Student: Which surface of the target, the dTTP/UTP pyrophosphatase of Halalkalibacterium halodurans, does this nanobody cover?

The target is: MKPLILASGSPRRKQLLEQMNVPFTVCKSTIDETFDPTFPPDEVVQQLARQKAQDVAKKHEDSFILAADTIVVFQGRILGKPATEQEARQMLSQLSDQSHEVLTGVALLHQGQVETFVETTEVRFWPLTDTEIETYLQTGEPFDKAGAYGIQGLGAYLVKELKGDYYNVVGLPLSRTVRALKVHGFSTRF

The starting nanobody is: EVQLVESGGGVVQPGGSLRLSCAASGFTIGDYLLYWYRQAAGIERELIASITKAGFTYYVDSVKGRFTISRDNSENTMYLQMNSLRAEDTGLYYCAAGEVKREAFIYTVEIKYWGQGTLVTVSS

Computed backbone of the complex, before any changes:
């Protein structure tokens, strides 16, 4: 069994794999993550994940490589991270009482073969008051996250319901990823 | 002077191939997203392919598997290899250079430079 390398610097993805007792090491990709926002978001996120996996594979040709990329999509448009408090406020106001999608592209690479897939979770917010939005902004959580929220932290208060995989919203569709690893012969103790 | 100049257009039979070139002067293509558009008679100009700074490619369904976009930053030139050409591929082909822009929190693309177009005719 060749070792698994997580091609991601995300602490959340690291924690999720640790939760499933999947042995791995971390090697971050150093690629330019520029993408073309005019193309379908599911294509964008899968290709970014593939590119990260291929970059890391150059240094680790014998390893299984796992890479991922996560985006928030609202009304067909990719949302970035807010650069200012005003942007975060506007974003949360638009998502209030609406559904949006969280897409994670996953790439598995081994022996020059790349499999990609995309997992989509629909997230519905409660109607949010101005006070609730301001309170959440004051936590500081919005500003390093696409969509201006994190479901794992205090942003849990914003979410009314999910349709799909919760772990996908965190950053890795965990059960689907582990099942894909098993198909490629990577053993877990689960 | 800043410009993009296309070349390689011409007349070709259905099933044939052409290679278009797009040479830049006055700026470095390495800093840009690059695009091929085509315009058939009486129709709006349509995006058909793009390539990122890192070489990542996107294609519309109508050309996927038949066309290949590429860039050579050392020659400051972009290419479009067109295979298995069909009559509906006839039109003016434009290259373009653009930048990703972030307006508030939404990503868009602004085209900074356009080429003049090169004519491709696919006919029996």
């Amino acid at each position: 069994m060749k070792p698994l390398i997580l091609a991601s610097g995300s602490p959340r993805r690291k924690q999720l794999l640790e939760q499933m007792n999947v042995p791995f090491t971390v090697c971050k990709s150093t690629i330019d993550e520029t993408f073309d926002p005019t193309f379908p978001p599911d294509e964008v996120v899968q290709q970014l994940a593939r590119q990260k996996a291929q970059d890391v594979a150059k240094k680790h040709e014998d390893s299984f490589i796992l890479a991922a990329d996560t985006i928030v999509v609202f009304q067909g448009r990719i949302l970035g991270k807010p650069a200012t408090e005003q942007e975060a406020r506007q974003m949360l106001s638009q998502l209030s009482d609406q559904s949006h999608e969280v897409l994670t592209g996953v790439a598995l690479l081994h022996q020059g073969q790349v499999e990609t897939f995309v997992e989509t979770t629909e997230v519905r917010f409660w109607p949010l008051t101005d006070t609730e939005i301001e309170t959440y902004l004051q936590t500081g959580e919005p500003f390093d996250k696409a969509g201006a929220y994190g479901i794992q932290g205090l942003g849990a208060y914003l979410v009314k319901e999910l349709k799909g995989d919760y772990y996908n919203v965190v950053g890795l569709p965990l059960s689907r990823t582990v099942r894909a690893l098993k198909v490629h012969g990577f053993s877990t103790r689960f | 002077e800043v410009q993009l100049v296309e070349s390689g257009g011409g007349v070709v039979q259905p099933g044939g191939s052409l290679r278009l070139s797009c040479a830049a002067s006055g700026f470095t293509i390495g800093d840009y997203l690059l695009y091929w558009y085509r315009q058939a008679a009486g129709i709006e100009r349509e995006l058909i392919a793009s390539i990122t700074k890192a070489g990542f490619t996107y294609y519309v369904d109508s050309v996927k598997g038949r066309f290949t976009i590429s860039r050579d930053n050392s020659e400051n030139t972009m290419y479009l290899q067109m295979n298995s050409l069909r009559a509906e591929d006839t039109g003016l082909y434009y290259c373009a250079a653009g930048e990703v822009k972030r307006e508030a929190f939404i990503y868009t693309v602004e085209i900074k430079y356009w080429g003049q177009g090169t004519l491709v005719t696919v006919s029996s």

Tutor: It covers two target loops, around Thr34 to Phe39 and Arg77 to Lys81, and the neighbouring helices bearing Gln47, Gln51 and Glu87 to Gln94. The binder's CDR2 meets the first loop and its helix, while CDR3 spans both loops. Numbering runs sequentially along each chain, without an antibody scheme. All structures and outcomes here are computed predictions, not measurements.

Student: Taking the starting design as the baseline, does A104R improve binding?

Tutor: No, predicted binding is on a par. Ala104 in CDR3 only grazes the target's Glu87 and Gln90, and so does arginine. Its positive charge forms no salt bridge with the glutamate, and alanine stays.

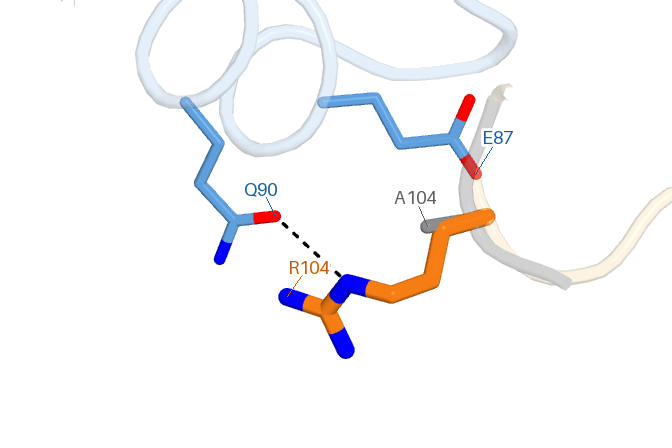
A104R near target Glu87 and Gln90, with the old side chain gray, the new one orange and target residues blue. The close-ups each come from a single predicted structure, whose polar contacts are dashed; only those that persist from model to model count as bonds in the text.

Student: Does Y58F make the binder less sticky?

Tutor: No, it is modelled as about equally sticky. Tyr58 in CDR2 rests against the target's Phe39; phenylalanine keeps that contact and adds Pro40. The hydroxyl seems dispensable here, and the baseline is unchanged.

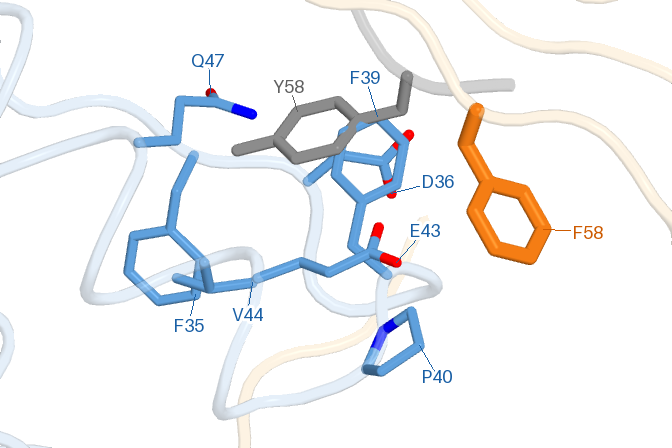
Y58F beside target Phe39, Pro40 and Glu43.

Student: After F56N, does it bind more or less avidly?

Tutor: More avidly, by prediction, so this becomes the baseline. Phe56 in CDR2 lies against the target's Gln47 and Gln51. Asparagine still touches both and adds hydrogen bonds to the side chain and backbone of Gln47. An amide probably suits this polar helix face better than a ring without such donors or acceptors.

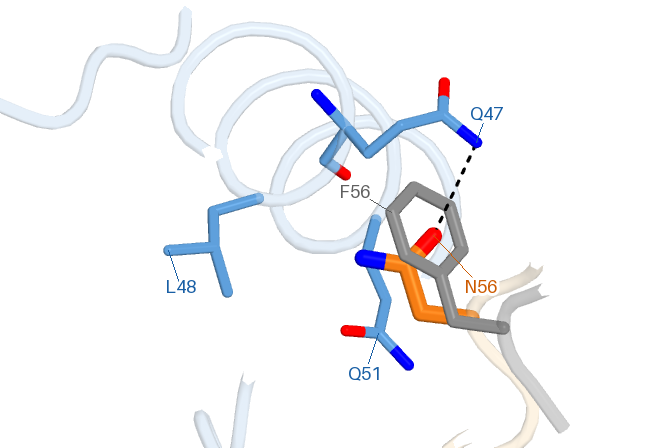
F56N with target Gln47, Leu48 and Gln51.

Student: Is F105D+Y107H an improvement on that?

Tutor: No, predicted binding declines sharply, and both are dropped. In CDR3, Phe105 nestles against the target's Leu79, Gln90, Met91 and Gln94, with a backbone hydrogen bond to Gly80. The binder's Tyr107 contacts target Phe35, Pro37, Ile78 and Gly80. The variant cannot be placed reliably on the target, so its contacts are unknown. Charged or smaller polar groups probably serve these largely nonpolar patches poorly, but neither substitution can be blamed alone.

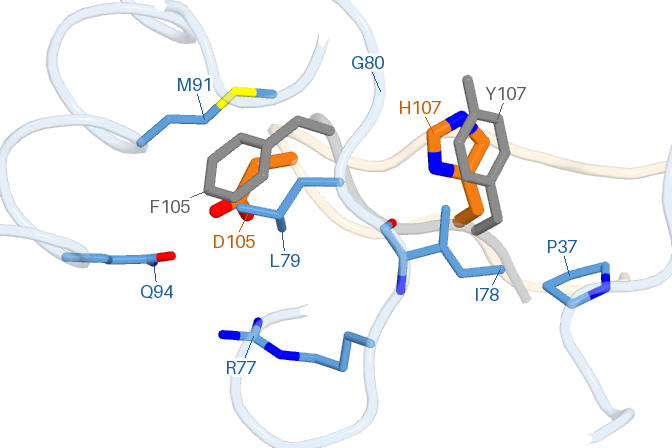
F105D+Y107H among target Pro37, Ile78, Leu79, Met91 and Gln94.

Student: Does the binder lose stickiness with T52I?

Tutor: Yes, it is predicted to be less sticky, so threonine stays. Thr52 in CDR2 touches the target's Phe35, and isoleucine also reaches Asp36. Nearby, binder Ser50 gains contact with target Phe39, and binder Asn56 trades packing against Gln47 for a hydrogen bond to Gln51. The binder's Lys53 loses a salt bridge to target Asp32, which may outweigh the gains.

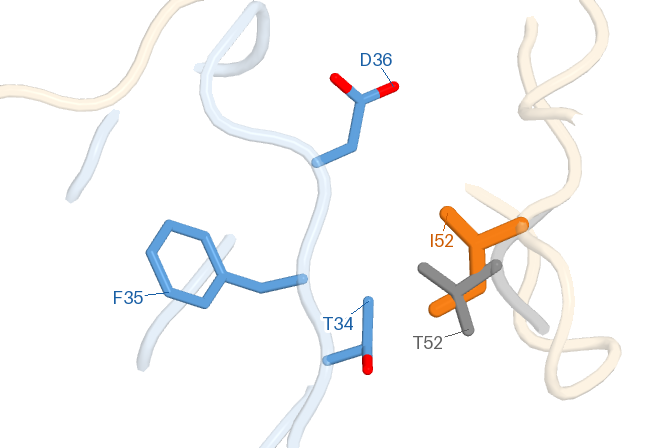
T52I beside target Thr34, Phe35 and Asp36.

Student: Is binding more or less avid after Y58R?

Tutor: More avid, the predictions suggest, and Arg58 joins the baseline. Tyr58 by now lies against the target's Asp36, Phe39, Glu43, Val44 and Gln47. Arginine runs along Phe39 and Pro40 and forms a salt bridge with Glu43, a charge pairing that plausibly explains the gain.

Its neighbours adjust too. Binder Ser50 and Thr52 take up contact with target Phe39, giving up a hydrogen bond to Asp36 and packing against Phe35, respectively. Binder Leu47 leaves target Phe39, and binder Ala54 meets target Gln51.

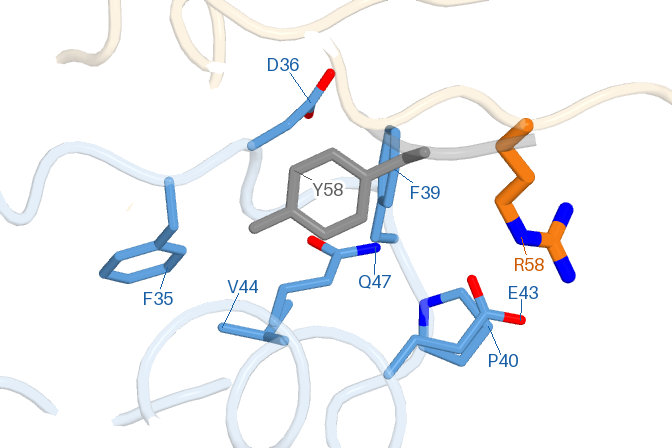
Y58R with target Phe39, Pro40, Glu43 and Gln47.

Student: Does S50W improve on the baseline?

Tutor: No, computed binding is comparable, and serine is kept. Ser50 in CDR2 already touches the target's Phe39. Tryptophan does likewise and adds a hydrogen bond to Thr38. The contacts do not explain why that brings no benefit.

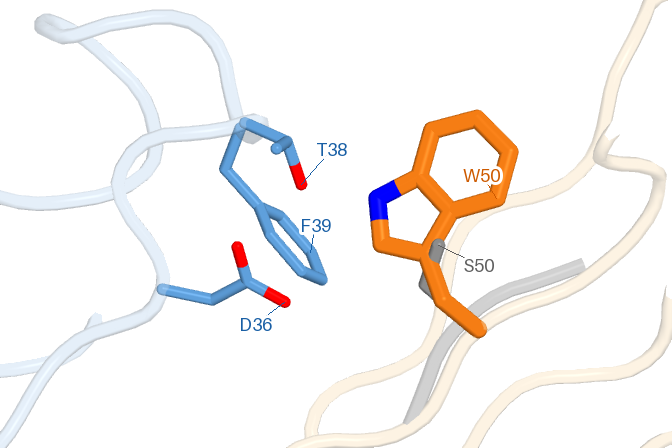
S50W near target Asp36, Thr38 and Phe39.

Student: Is the T108E variant any less sticky?

Tutor: No, it is expected to stick about as well. Threonine and glutamate at this CDR3 position both merely brush the target's Pro37, which offers a charge nothing to pair with. The baseline stands.

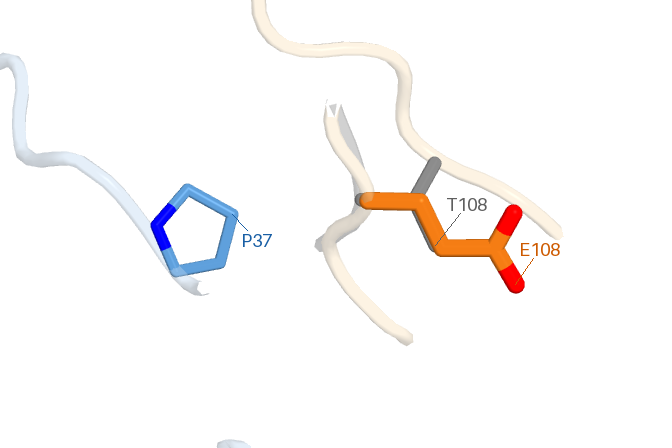
T108E next to target Pro37.

Student: With V100L+T108I, does it bind more or less avidly?

Tutor: More avidly, as modelled, and both are carried forward. Val100 in CDR3 touches only the target's Pro37, whereas the longer leucine also reaches Thr34 and Phe35. The binder's Ile108, like threonine, hardly meets Pro37. Elsewhere, binder Leu33 gains contact with target Thr34, and binder Tyr107 adds packing against Leu79 and a backbone hydrogen bond with Ile78. Leucine's fuller coverage of the loop is a plausible cause, but no variant separates the two substitutions.

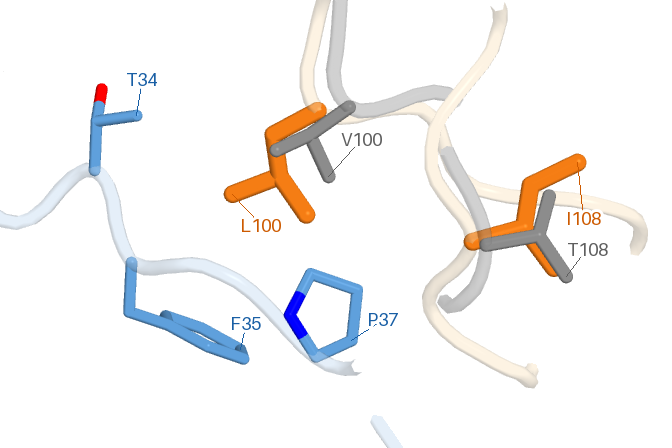
V100L+T108I against target Thr34, Phe35 and Pro37.

Student: Does R58F give improved binding?

Tutor: No, predicted binding falls steeply, so arginine stays. Phenylalanine lies against the target's Asp36, Phe39 and Gln47, giving up Pro40 and the Glu43 salt bridge. Binder Leu47 regains target Phe39 as binder Thr52 loses it, and binder Ser50 recovers its hydrogen bond to Asp36. Aromatic packing apparently cannot replace the charge pair.

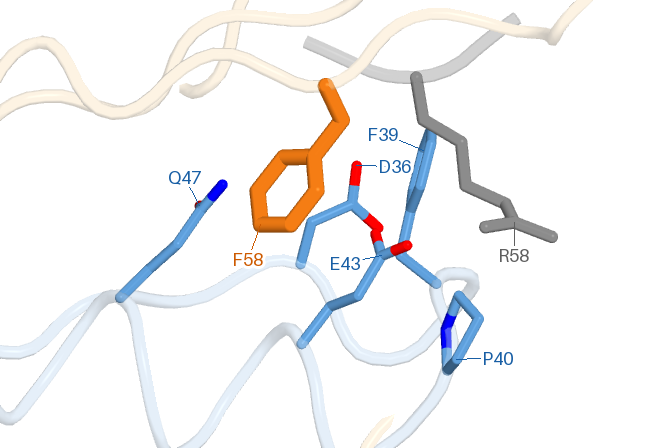
R58F among target Asp36, Phe39, Pro40, Glu43 and Gln47.

Student: Does A104G reduce stickiness?

Tutor: No, predicted stickiness is much the same, and alanine remains. Both residues only skim the target's Glu87. Together with the arginine result, this suggests that the side chain here contributes little.

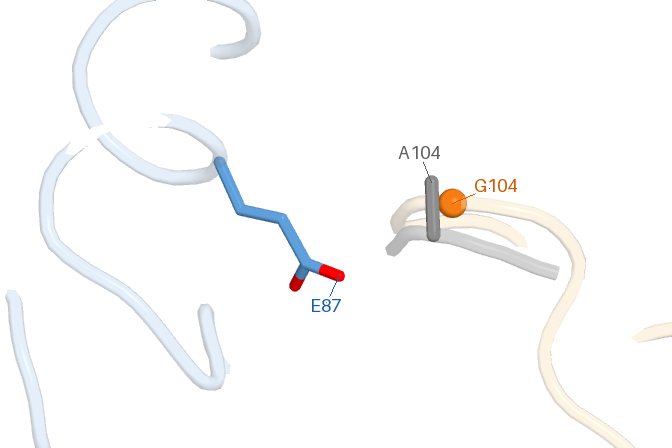
A104G near target Glu87.

Student: More or less avid after L100Q+I108G?

Tutor: Less avid, by prediction, so the baseline holds. Gln100 keeps leucine's contacts with the target's Thr34 and Pro37, but replaces packing against Phe35 with a hydrogen bond to its backbone. Binder position 108 stays at the fringe of Pro37, and binder Leu33 loses target Thr34. Nonpolar packing may be worth more here than the hydrogen bond, although glycine could also loosen CDR3.

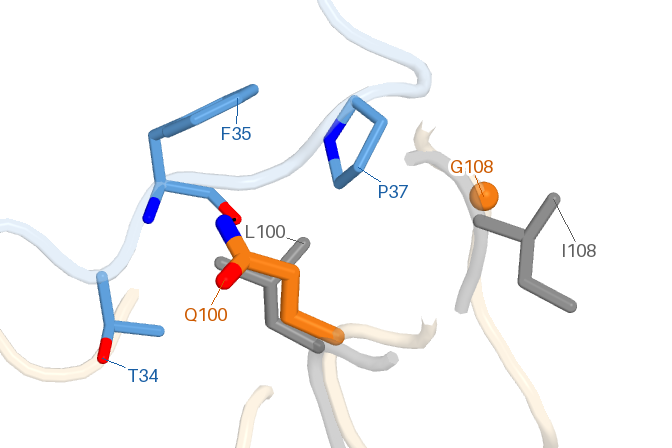
L100Q+I108G with target Thr34, Phe35 and Pro37.

Student: Compared with the baseline, is binding improved by Y107V?

Tutor: No, the computed decline is large, and tyrosine is retained. Tyr107 bridges both target loops, touching Phe35 and Pro37 in one and Ile78, Leu79 and Gly80 in the other. Valine keeps the backbone hydrogen bond with Ile78 but packs only against the first loop. Binder Leu100 also loses target Phe35, while binder Lys53 gains a hydrogen bond to Thr34. Valine is probably too short to fill the space between the loops.

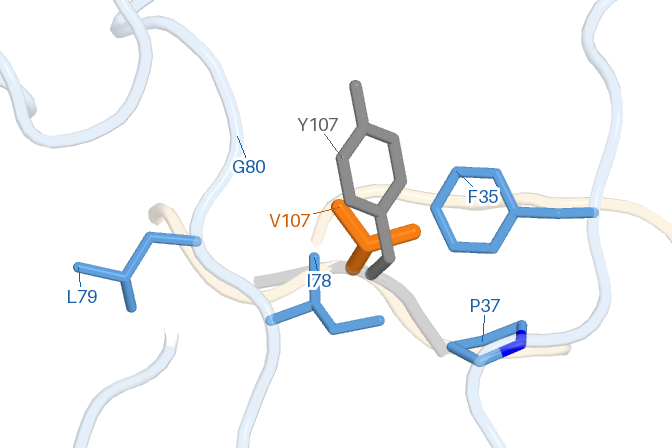
Y107V with target Phe35, Pro37, Ile78, Leu79 and Gly80.

Student: Does R58A leave the binder less sticky?

Tutor: Yes, less sticky in the predictions, so it is not adopted. Alanine touches the target's Phe39 but loses Pro40 and the Glu43 salt bridge, again pointing to the value of that pairing. The contacts do not show why phenylalanine costs more than alanine.

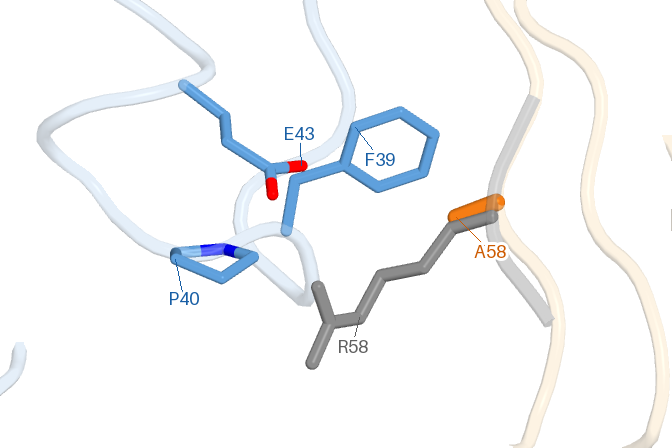
R58A beside target Phe39, Pro40 and Glu43.

Student: Does T57N make binding more or less avid?

Tutor: Apparently neither; predicted binding looks unchanged. Either residue at this CDR2 position makes only glancing contact with the target's Phe39, and threonine stays.

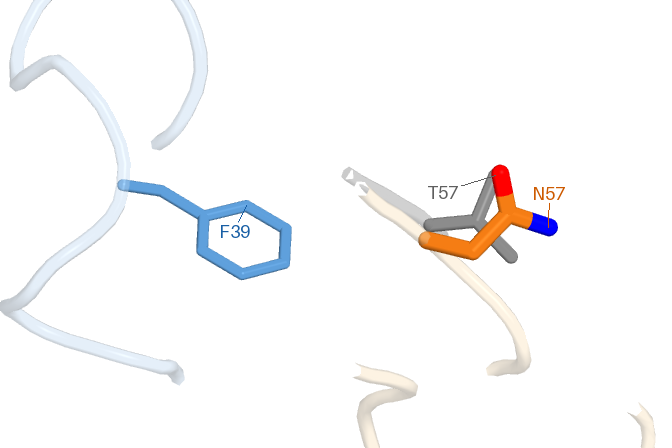
T57N near target Phe39.

Student: Which design comes out best overall?

Tutor: The one carrying F56N+Y58R+V100L+T108I. It is predicted to bind far better than the starting nanobody, with a confidently modelled interface.

Its sequence is: EVQLVESGGGVVQPGGSLRLSCAASGFTIGDYLLYWYRQAAGIERELIASITKAGNTRYVDSVKGRFTISRDNSENTMYLQMNSLRAEDTGLYYCAAGELKREAFIYIVEIKYWGQGTLVTVSS

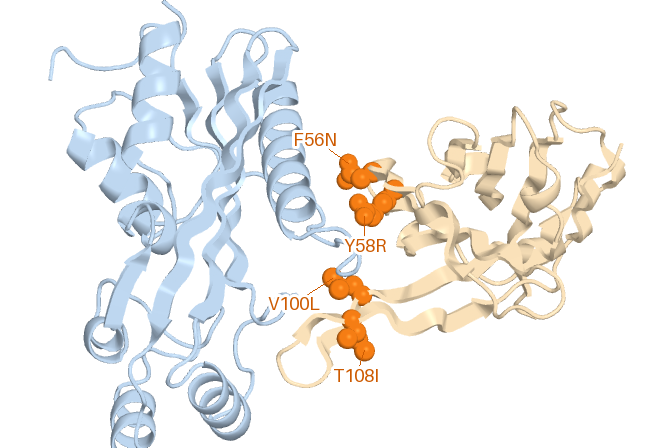
The whole final complex, with the target pale blue, the binder pale orange and side chains that differ from the start as orange spheres.

Student: So what does this target want from a binder?

Tutor: In CDR3, the predictions favor large side chains with nonpolar surfaces: Tyr107 bridging the two target loops, Phe105 against target Leu79 and Met91, and Leu100 over target Thr34, Phe35 and Pro37, accompanied by Ile108. Of these, only Tyr107 is tested alone.

In CDR2, they favor polar partners for the target helix. Arg58 pairs with target Glu43, and Asn56 offers an amide to the glutamines, hydrogen-bonding to Gln51 in the final model. The binder's Tyr35, Lys53 and Arg102 pair with target Asp36, Asp32 and Glu87, respectively, though no variant replaces them.

The substitutions tried singly at binder positions 50, 57, 104 and 108 make little difference. The predictions argue against isoleucine at 52, giving up the arginine at 58, combining glutamine at 100 with glycine at 108, and exchanging the aromatic rings at the CDR3 interface for smaller or charged groups.